Mutating a minibinder against a Bacillus glycerophosphotransferase

The target, CDP-glycerol--glycerophosphate glycerophosphotransferase from Bacillus: MKKVLFNTYNEGNITALINYYNQYLKNEYDNKLKIEYVNHYKYKDSKVIKFVKRLFDMFGGYDLIVSDYPTKLYATSKKGIFVSHGYGTKKTPGYDELDNKKTMNFYRSMRKNVDYIVTLSQRDEEYYMRHETLEIHRLPEYIPLGLPRNDMLFNNNQIEQNTRIFKKELGIGSDEKIILYAPTWRGYDLKNEFTFSREDFNRLNDFLKGMNCKFLYRGHYLEGIITKELIQGLSNVQIVGFEEEPNTQKILCATDLLITDYSSIYIDFLAIGKAIAFIPFDSEKYDRHRGLAIDFQNDIETPGPKLNNMEELMEYIKDVLKGQDDYEQIRKQSQKLYYHYYDGESCKRFWDLILKELNL

The starting binder, 73 residues long: SELTEEDKAEFRAMAAWFLGRYDAIVKFLRDNSDDEELIAAAEESPTAFLKKFFEDEDDEDFQEQLEEFLPFL

A model of the two together, with the target as the first chain:
Amino acid sequence: MKKVLFNTYNEGNITALINYYNQYLKNEYDNKLKIEYVNHYKYKDSKVIKFVKRLFDMFGGYDLIVSDYPTKLYATSKKGIFVSHGYGTKKTPGYDELDNKKTMNFYRSMRKNVDYIVTLSQRDEEYYMRHETLEIHRLPEYIPLGLPRNDMLFNNNQIEQNTRIFKKELGIGSDEKIILYAPTWRGYDLKNEFTFSREDFNRLNDFLKGMNCKFLYRGHYLEGIITKELIQGLSNVQIVGFEEEPNTQKILCATDLLITDYSSIYIDFLAIGKAIAFIPFDSEKYDRHRGLAIDFQNDIETPGPKLNNMEELMEYIKDVLKGQDDYEQIRKQSQKLYYHYYDGESCKRFWDLILKELNL
Amino acid sequence: SELTEEDKAEFRAMAAWFLGRYDAIVKFLRDNSDDEELIAAAEESPTAFLKKFFEDEDDEDFQEQLEEFLPFL
Repeated sequence: MKKVLFNTYNEGNITALINYYNQYLKNEYDNKLKIEYVNHYKYKDSKVIKFVKRLFDMFGGYDLIVSDYPTKLYATSKKGIFVSHGYGTKKTPGYDELDNKKTMNFYRSMRKNVDYIVTLSQRDEEYYMRHETLEIHRLPEYIPLGLPRNDMLFNNNQIEQNTRIFKKELGIGSDEKIILYAPTWRGYDLKNEFTFSREDFNRLNDFLKGMNCKFLYRGHYLEGIITKELIQGLSNVQIVGFEEEPNTQKILCATDLLITDYSSIYIDFLAIGKAIAFIPFDSEKYDRHRGLAIDFQNDIETPGPKLNNMEELMEYIKDVLKGQDDYEQIRKQSQKLYYHYYDGESCKRFWDLILKELNL
Repeated sequence: SELTEEDKAEFRAMAAWFLGRYDAIVKFLRDNSDDEELIAAAEESPTAFLKKFFEDEDDEDFQEQLEEFLPFL
């Protein structure tokens, strides 16, 4: 009996792999595999119980651990596979991380005991922690299997079902369009470099009513750019945080226009092929401070308009909803740039690797 | 800060389980790790091993529980 631990901090890639097993592999492999799942984010136990459970998991004697975050669990497993939740847009380690001993030890730990790092494409290998720490005994293999979380974005039936459920749960009409704003967190102080006023949101809300659409904000878990106070009382502007929907890909299913900055979320959204726009107001500062793997002057790398104010935002929303899409062909080139495999088969390839490494 | 009798029972059970697996843990490290300092700590004692293994752990609650657990080994 082979033992596999699926270790997660969120509900993306690991959840997709478990769902694939249960749907397609369980009947054949349940007599050969024991699958265990740990989500550290959801522990409710006392400090003592949390500690005891962590030691038990750590020294449980796993043949393989699959994780979406760096963990010392790899050090006590026969094999390890890592799949990150964000590839392709930012230097990792960032320039701002190179002098931080704790952060660099974190990256070294991730690479020390991992056999495979699953990526979206060959391009991802160039910008990730490839050579941050050289293990004399072994180096992880970067393998572009694709991201399991994105398989649902290639499945029209799943997109339709997820959209219907999401809209119903959030009180959004079945024929209302969704504009999603999902910016990245900065590792430096923001000094009102780009802000929308309450008056701007009043105007946006009235505009959205006339266009039969909702504007959803998905901010960083720390402090978001858009607060509840800023949008209080508005019917067509909502915050959708982790509590409302922990699975970002389900939000993307329902999204008709994505607006972002340096987040890899737009690379995921290329699977759906709908419109993307950017608000990269501090791109030169961010590149100097953290380091970018993307160029906002290259439309293939950033396939959408770069918006500077609320007026440009509203005008672009209007154009997209009328079916005007000057970036459709450019996005097809972007899909080829970022996706080694542009299909919904990432879970299958990932499980093929898992079964091969377990000699099954 | 004071361990309840229930907490002590949890630590005693974990210590017994961990010590029962300890030879297998040391063998795994010898066969699969190139971390000579960690292997040396593991060959010294279970206490030395856990201290070395978790020396860079940044969860303060975990580190406090580790310190309270070690005497049960």

The site centred on a helical stretch of the target displaying hydrophobic Val48, Ile49, Phe51, Val52, Leu55, Phe56, Met58 and Phe59. Around them lay the target's positively charged Lys47, Arg54, Lys72 and Lys78. The binder met this surface with helices 1, 3 and 4 and with acidic loop residues.

All structures and outcomes here were computed predictions, not measurements. Each round mutated the incumbent, meaning the best design so far, and was judged against it.

Round 1. In this binder, Phe28His with Phe53Leu left predicted binding about the same. In helix 1, His28 kept the old ring's contacts with target Thr76, Ser77 and Lys78 and added a hydrogen bond to the Ser77 backbone. In helix 3, the smaller Leu53 still touched target Phe59 and kept its backbone hydrogen bond to Lys72, but lost Met58, Ala75 and Thr76. Gain and loss may have cancelled. The starting design remained the incumbent.

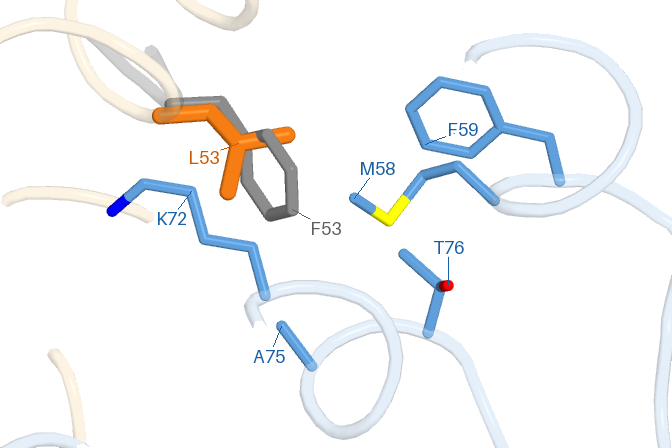
Phe53Leu, with the old side chain gray, the new one orange, and target Met58, Phe59, Lys72, Ala75 and Thr76 blue. In every panel, a dashed line is a polar contact in that particular model; the description keeps to bonds found in a majority of the models.

Round 2. Checked in silico, Met14Glu with Phe62Met looked like a large downgrade. Met14 in helix 1 had covered target Val52, Leu55 and Phe56, whereas glutamate touched Ile49 and paired with Lys53. In helix 4, Met62 gave up the ring's hold on target Phe51 and Arg54, and the binder shifted. A new salt bridge was probably poor compensation for so much hydrophobic packing.

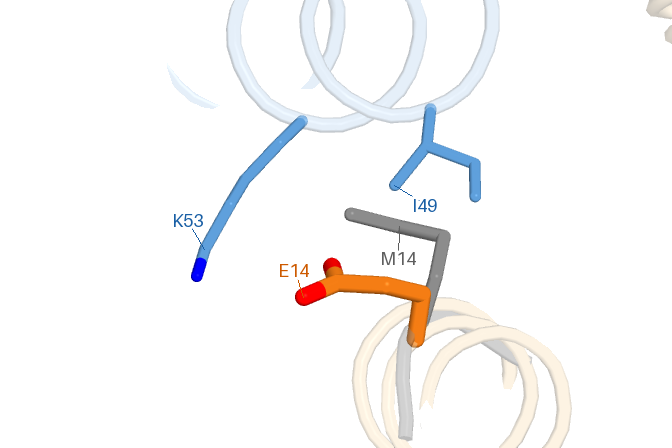
Met14Glu beside target Ile49 and Lys53, with the old binder overlaid on the new pose.

Round 3. When Phe18Ile, Arg21Val and Glu64Asn were applied, predicted binding fell sharply. The binder could not be placed reliably, so only the old contacts offered clues. In helix 1, Phe18 had rested against target Phe59 and Arg21 had hydrogen-bonded to its backbone, while Glu64 in helix 4 only grazed target Lys47. Two beta-branched replacements may have unsettled helix 1 as well as its packing.

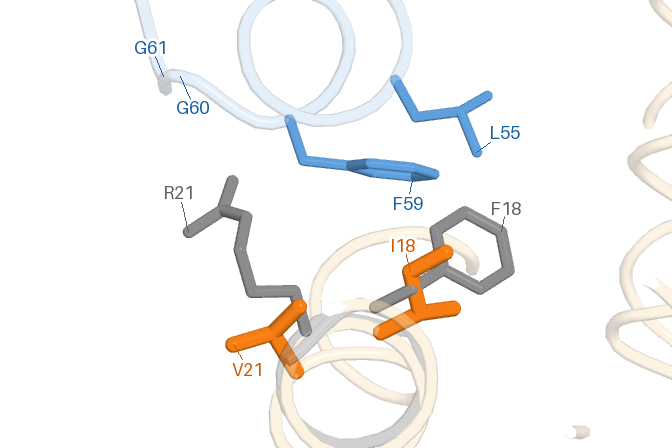
Phe18Ile and Arg21Val near target Leu55, Phe59, Gly60 and Gly61.

Round 4. With Phe11Ile, Phe28Arg and Glu57Lys, the binder was expected to bind far less avidly. No dependable complex emerged. Previously, Phe11 in helix 1 had covered target Val48, Phe51 and Val52, binder Phe28 had adjoined target Lys78, and loop residue Glu57 had paired with target Arg54. Lost packing and new positive charges facing a positive rim were both plausible causes.

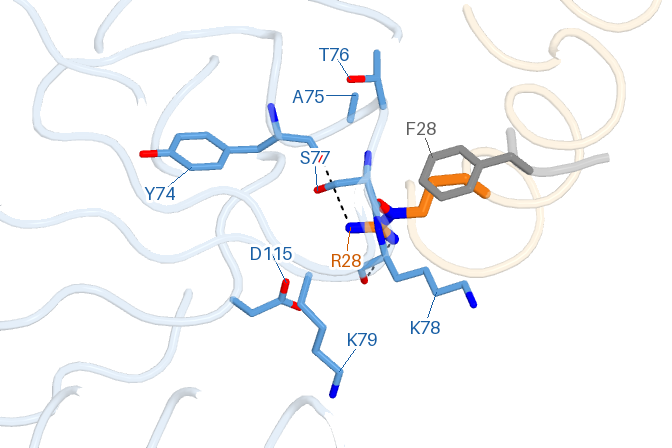
Phe28Arg near target residues including Thr76, Ser77 and Lys78.

Round 5. Asp7Trp, Arg21Ala and Ile25Phe, all in helix 1, left the modelled hold on the target looser. Trp7 touched only target Val48, as aspartate had. Ala21 touched target Phe59 but lost the hydrogen bond, while Phe25 kept target Phe59 and added Thr76. The binder moved, and its Phe49 and Leu50 parted from target Phe59, suggesting that added bulk had displaced existing packing.

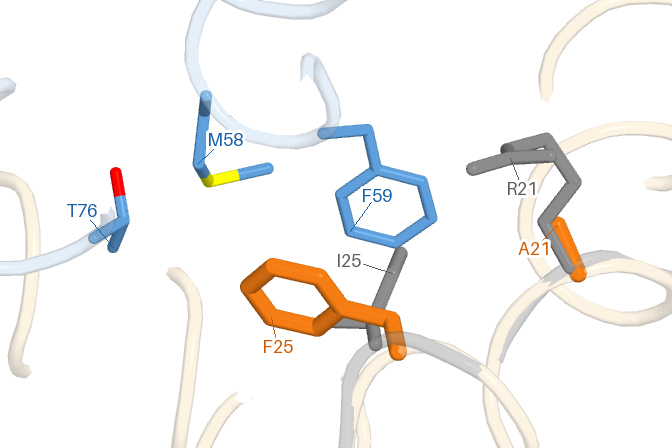
Ile25Phe and Arg21Ala beside target Met58, Phe59 and Thr76, with the old binder overlaid on the new pose.

Round 6. In this binder, Phe11Met with Phe62Asp reduced predicted binding. Met11 reached target Val48 and Ile49 but no longer Phe51 or Val52. Binder Asp62 stayed against target Phe51 and formed a salt bridge with Arg54. Even a well-matched charge apparently could not make up for removing two aromatic rings from around target Phe51.

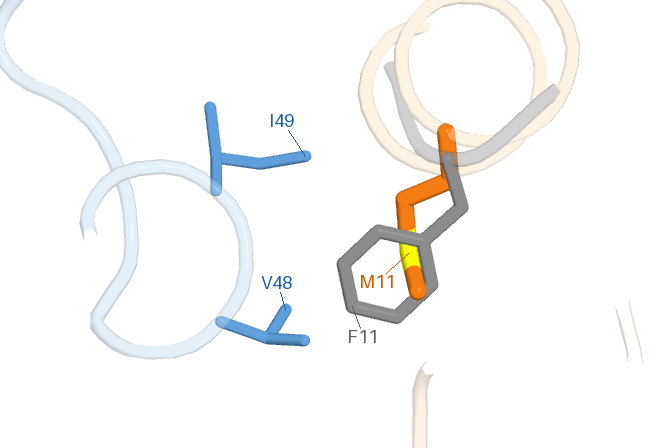
Phe11Met beside target Val48 and Ile49, with the old binder overlaid on the new pose.

Round 7. Checked in silico, Glu57Val with Phe62Met looked like a severe downgrade. The binder's position was too uncertain to read new contacts. Valine could not reproduce the loop's salt bridge to target Arg54, and methionine lacked the flat ring that had lain against Phe51 and Arg54. Disturbing two partners of that arginine together may have been costly.

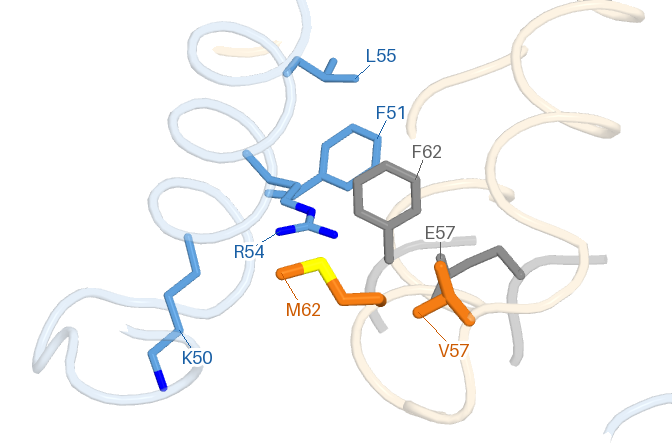
Phe62Met and Glu57Val near target Lys50, Phe51, Arg54 and Leu55.

Round 8. When Ala13Val, Phe53Leu and Gln65Met were applied, predicted binding went up, and this design became the incumbent. In helix 4, Met65 kept glutamine's contacts with target Lys47 and Phe51 and added Val48, a plausible gain for a nonpolar side chain. Val13 in helix 1 made no consistent contact, and Leu53 again touched less than phenylalanine had. Elsewhere, binder Glu64 paired with target Lys47, while binder Arg21 lost its hydrogen bond. No mutation could be credited separately.

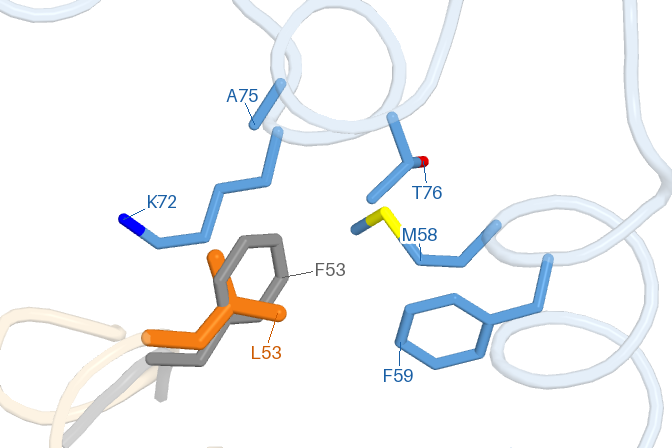
Phe53Leu among target Met58, Phe59, Lys72, Ala75 and Thr76.

Round 9. With Glu10Leu and Phe28Ile, both in helix 1, the binder was predicted to bind far less avidly. Glu10 had touched target Ile49, and binder Phe28 had lain near target Ser77. The mutant had no trustworthy placement, so contacts could not explain the drop.

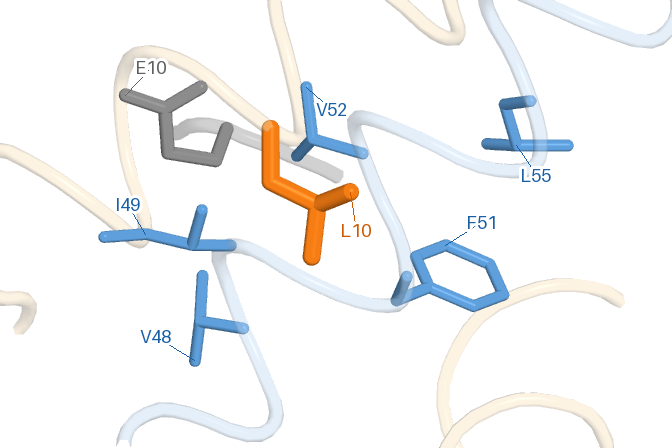
Glu10Leu near target Val48, Ile49, Phe51, Val52 and Leu55.

Round 10. Glu10Leu with Phe49Leu left the computed hold tighter, and both were carried forward. Leu10 exchanged target Ile49 for Val52, a suitable hydrophobic partner, while Leu49 in helix 3 kept target Phe59. Binder Phe28 moved from target Thr76 to Gly61, binder Leu29 took over that threonine, and binder Asp34 paired with target Arg138. Since Glu10Leu appeared here too, Phe28Ile became the likelier culprit in round 9.

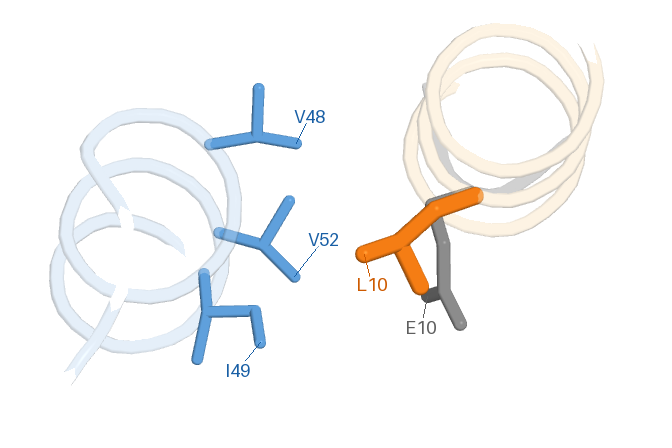
Glu10Leu beside target Val48, Ile49 and Val52.

Round 11. In this binder, Asn32Gly with Leu50Val weakened predicted binding. Asn32 in helix 1 had leaned on target Lys78, which glycine only brushed. In helix 3, the shorter Val50 lost leucine's contact with target Phe59. Both replacements removed packing and are poorer helix formers, and either effect could have contributed.

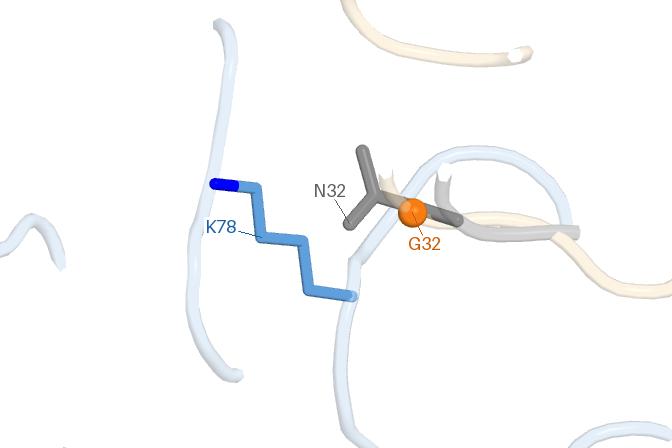
Asn32Gly beside target Lys78.

Round 12. Checked in silico, Trp17Phe, Phe28Arg and Met65Glu looked like a downgrade. In helix 1, Phe17 retained target Phe56 and Phe59. Binder Glu65 kept methionine's partners and added a salt bridge to target Lys47. Binder Arg28 hydrogen-bonded to the backbone of target Gly61, but lost Ser77 and brought its positive charge close to Lys78. Repulsion and reduced hydrophobic surface may have outweighed the new polar bonds.

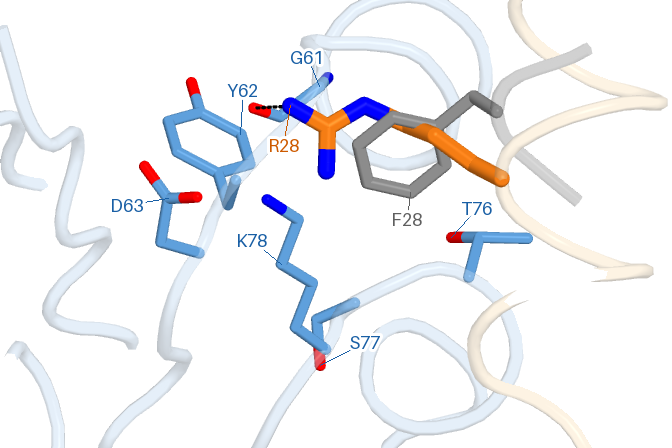
Phe28Arg near target residues including Gly61, Ser77 and Lys78.

Round 13. When Asn32Asp and Leu53Phe were applied, predicted binding went down. Despite its complementary charge, Asp32 lost touch with target Lys78. In the incumbent, Leu53 had come to contact target Met58, Phe59 and Thr76. The restored phenylalanine pressed against target Lys72 and Ala75, but lost Phe59 and the backbone hydrogen bond. Binder Asp34 also parted from target Arg138, so the cost may have been spread across the interface.

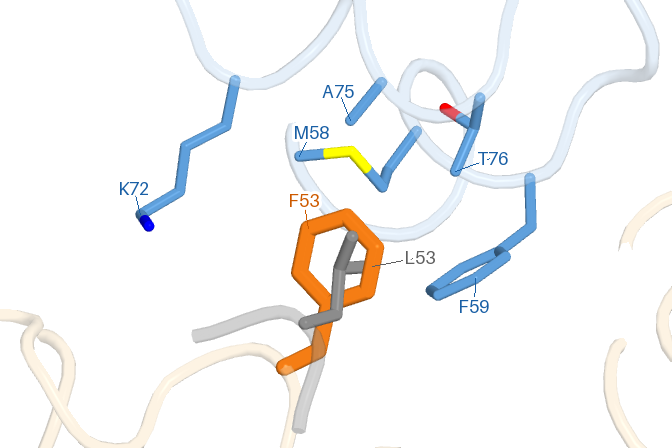
Leu53Phe among target Met58, Phe59, Lys72, Ala75 and Thr76.

Round 14. With Leu10Ile, Met14Ile and Phe18Met, all in helix 1, the binder was expected to bind much as before. Ile10 only skimmed target Ile49 and Val52, Ile14 traded target Leu55 and Phe56 for Val52, and Met18 kept target Phe59. This face seemed to tolerate some reshaping while it stayed hydrophobic. The incumbent was retained.

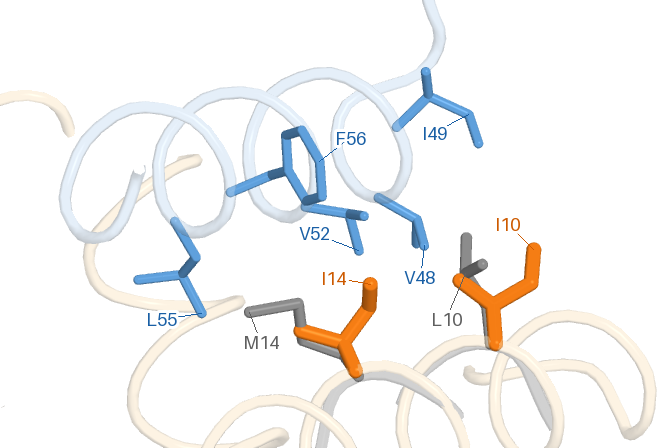
Met14Ile and Leu10Ile beside target Val48, Ile49, Val52, Leu55 and Phe56.

The best design came from round 10 and carried Glu10Leu, Ala13Val, Phe49Leu, Phe53Leu and Gln65Met. Its interface was confidently modelled, and its predicted binding was far better than that of the starting design.

The final sequence: SELTEEDKALFRVMAAWFLGRYDAIVKFLRDNSDDEELIAAAEESPTALLKKLFEDEDDEDFQEMLEEFLPFL

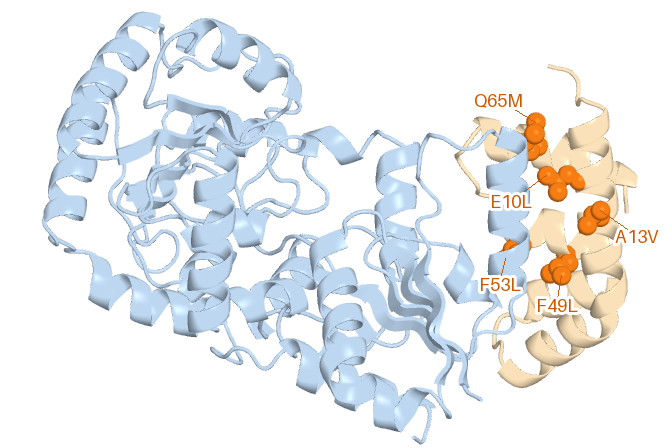
The whole final complex, with the target pale blue, the binder pale orange and the mutated side chains as orange spheres.

For this target, the predictions favored broad hydrophobic cover with an acidic border. Binder Phe11, Phe62, Met65, Leu66 and Phe69 surrounded target Phe51, while binder Trp17, Phe18, Ile25, Leu49, Leu50 and Leu53 enclosed target Phe59. Nonpolar side chains at binder positions 10 and 14 covered the stretch between. Aromatic rings appeared preferable at binder positions 11, 28 and 62, with histidine tolerated at 28, whereas leucine sufficed at 49 and 53. At the border, binder Asp34, Asp56 and Glu57 paired with target Arg138, Lys72 and Arg54 respectively, and binder Asp61 and Glu64 shared target Lys47.

The predictions disfavored binders with glutamate at position 14, arginine or isoleucine at 28, no acid at 57, no ring at 11 or 62, or shortened side chains at 32 and 50. Because every round combined mutations, these preferences for individual positions remained inferences.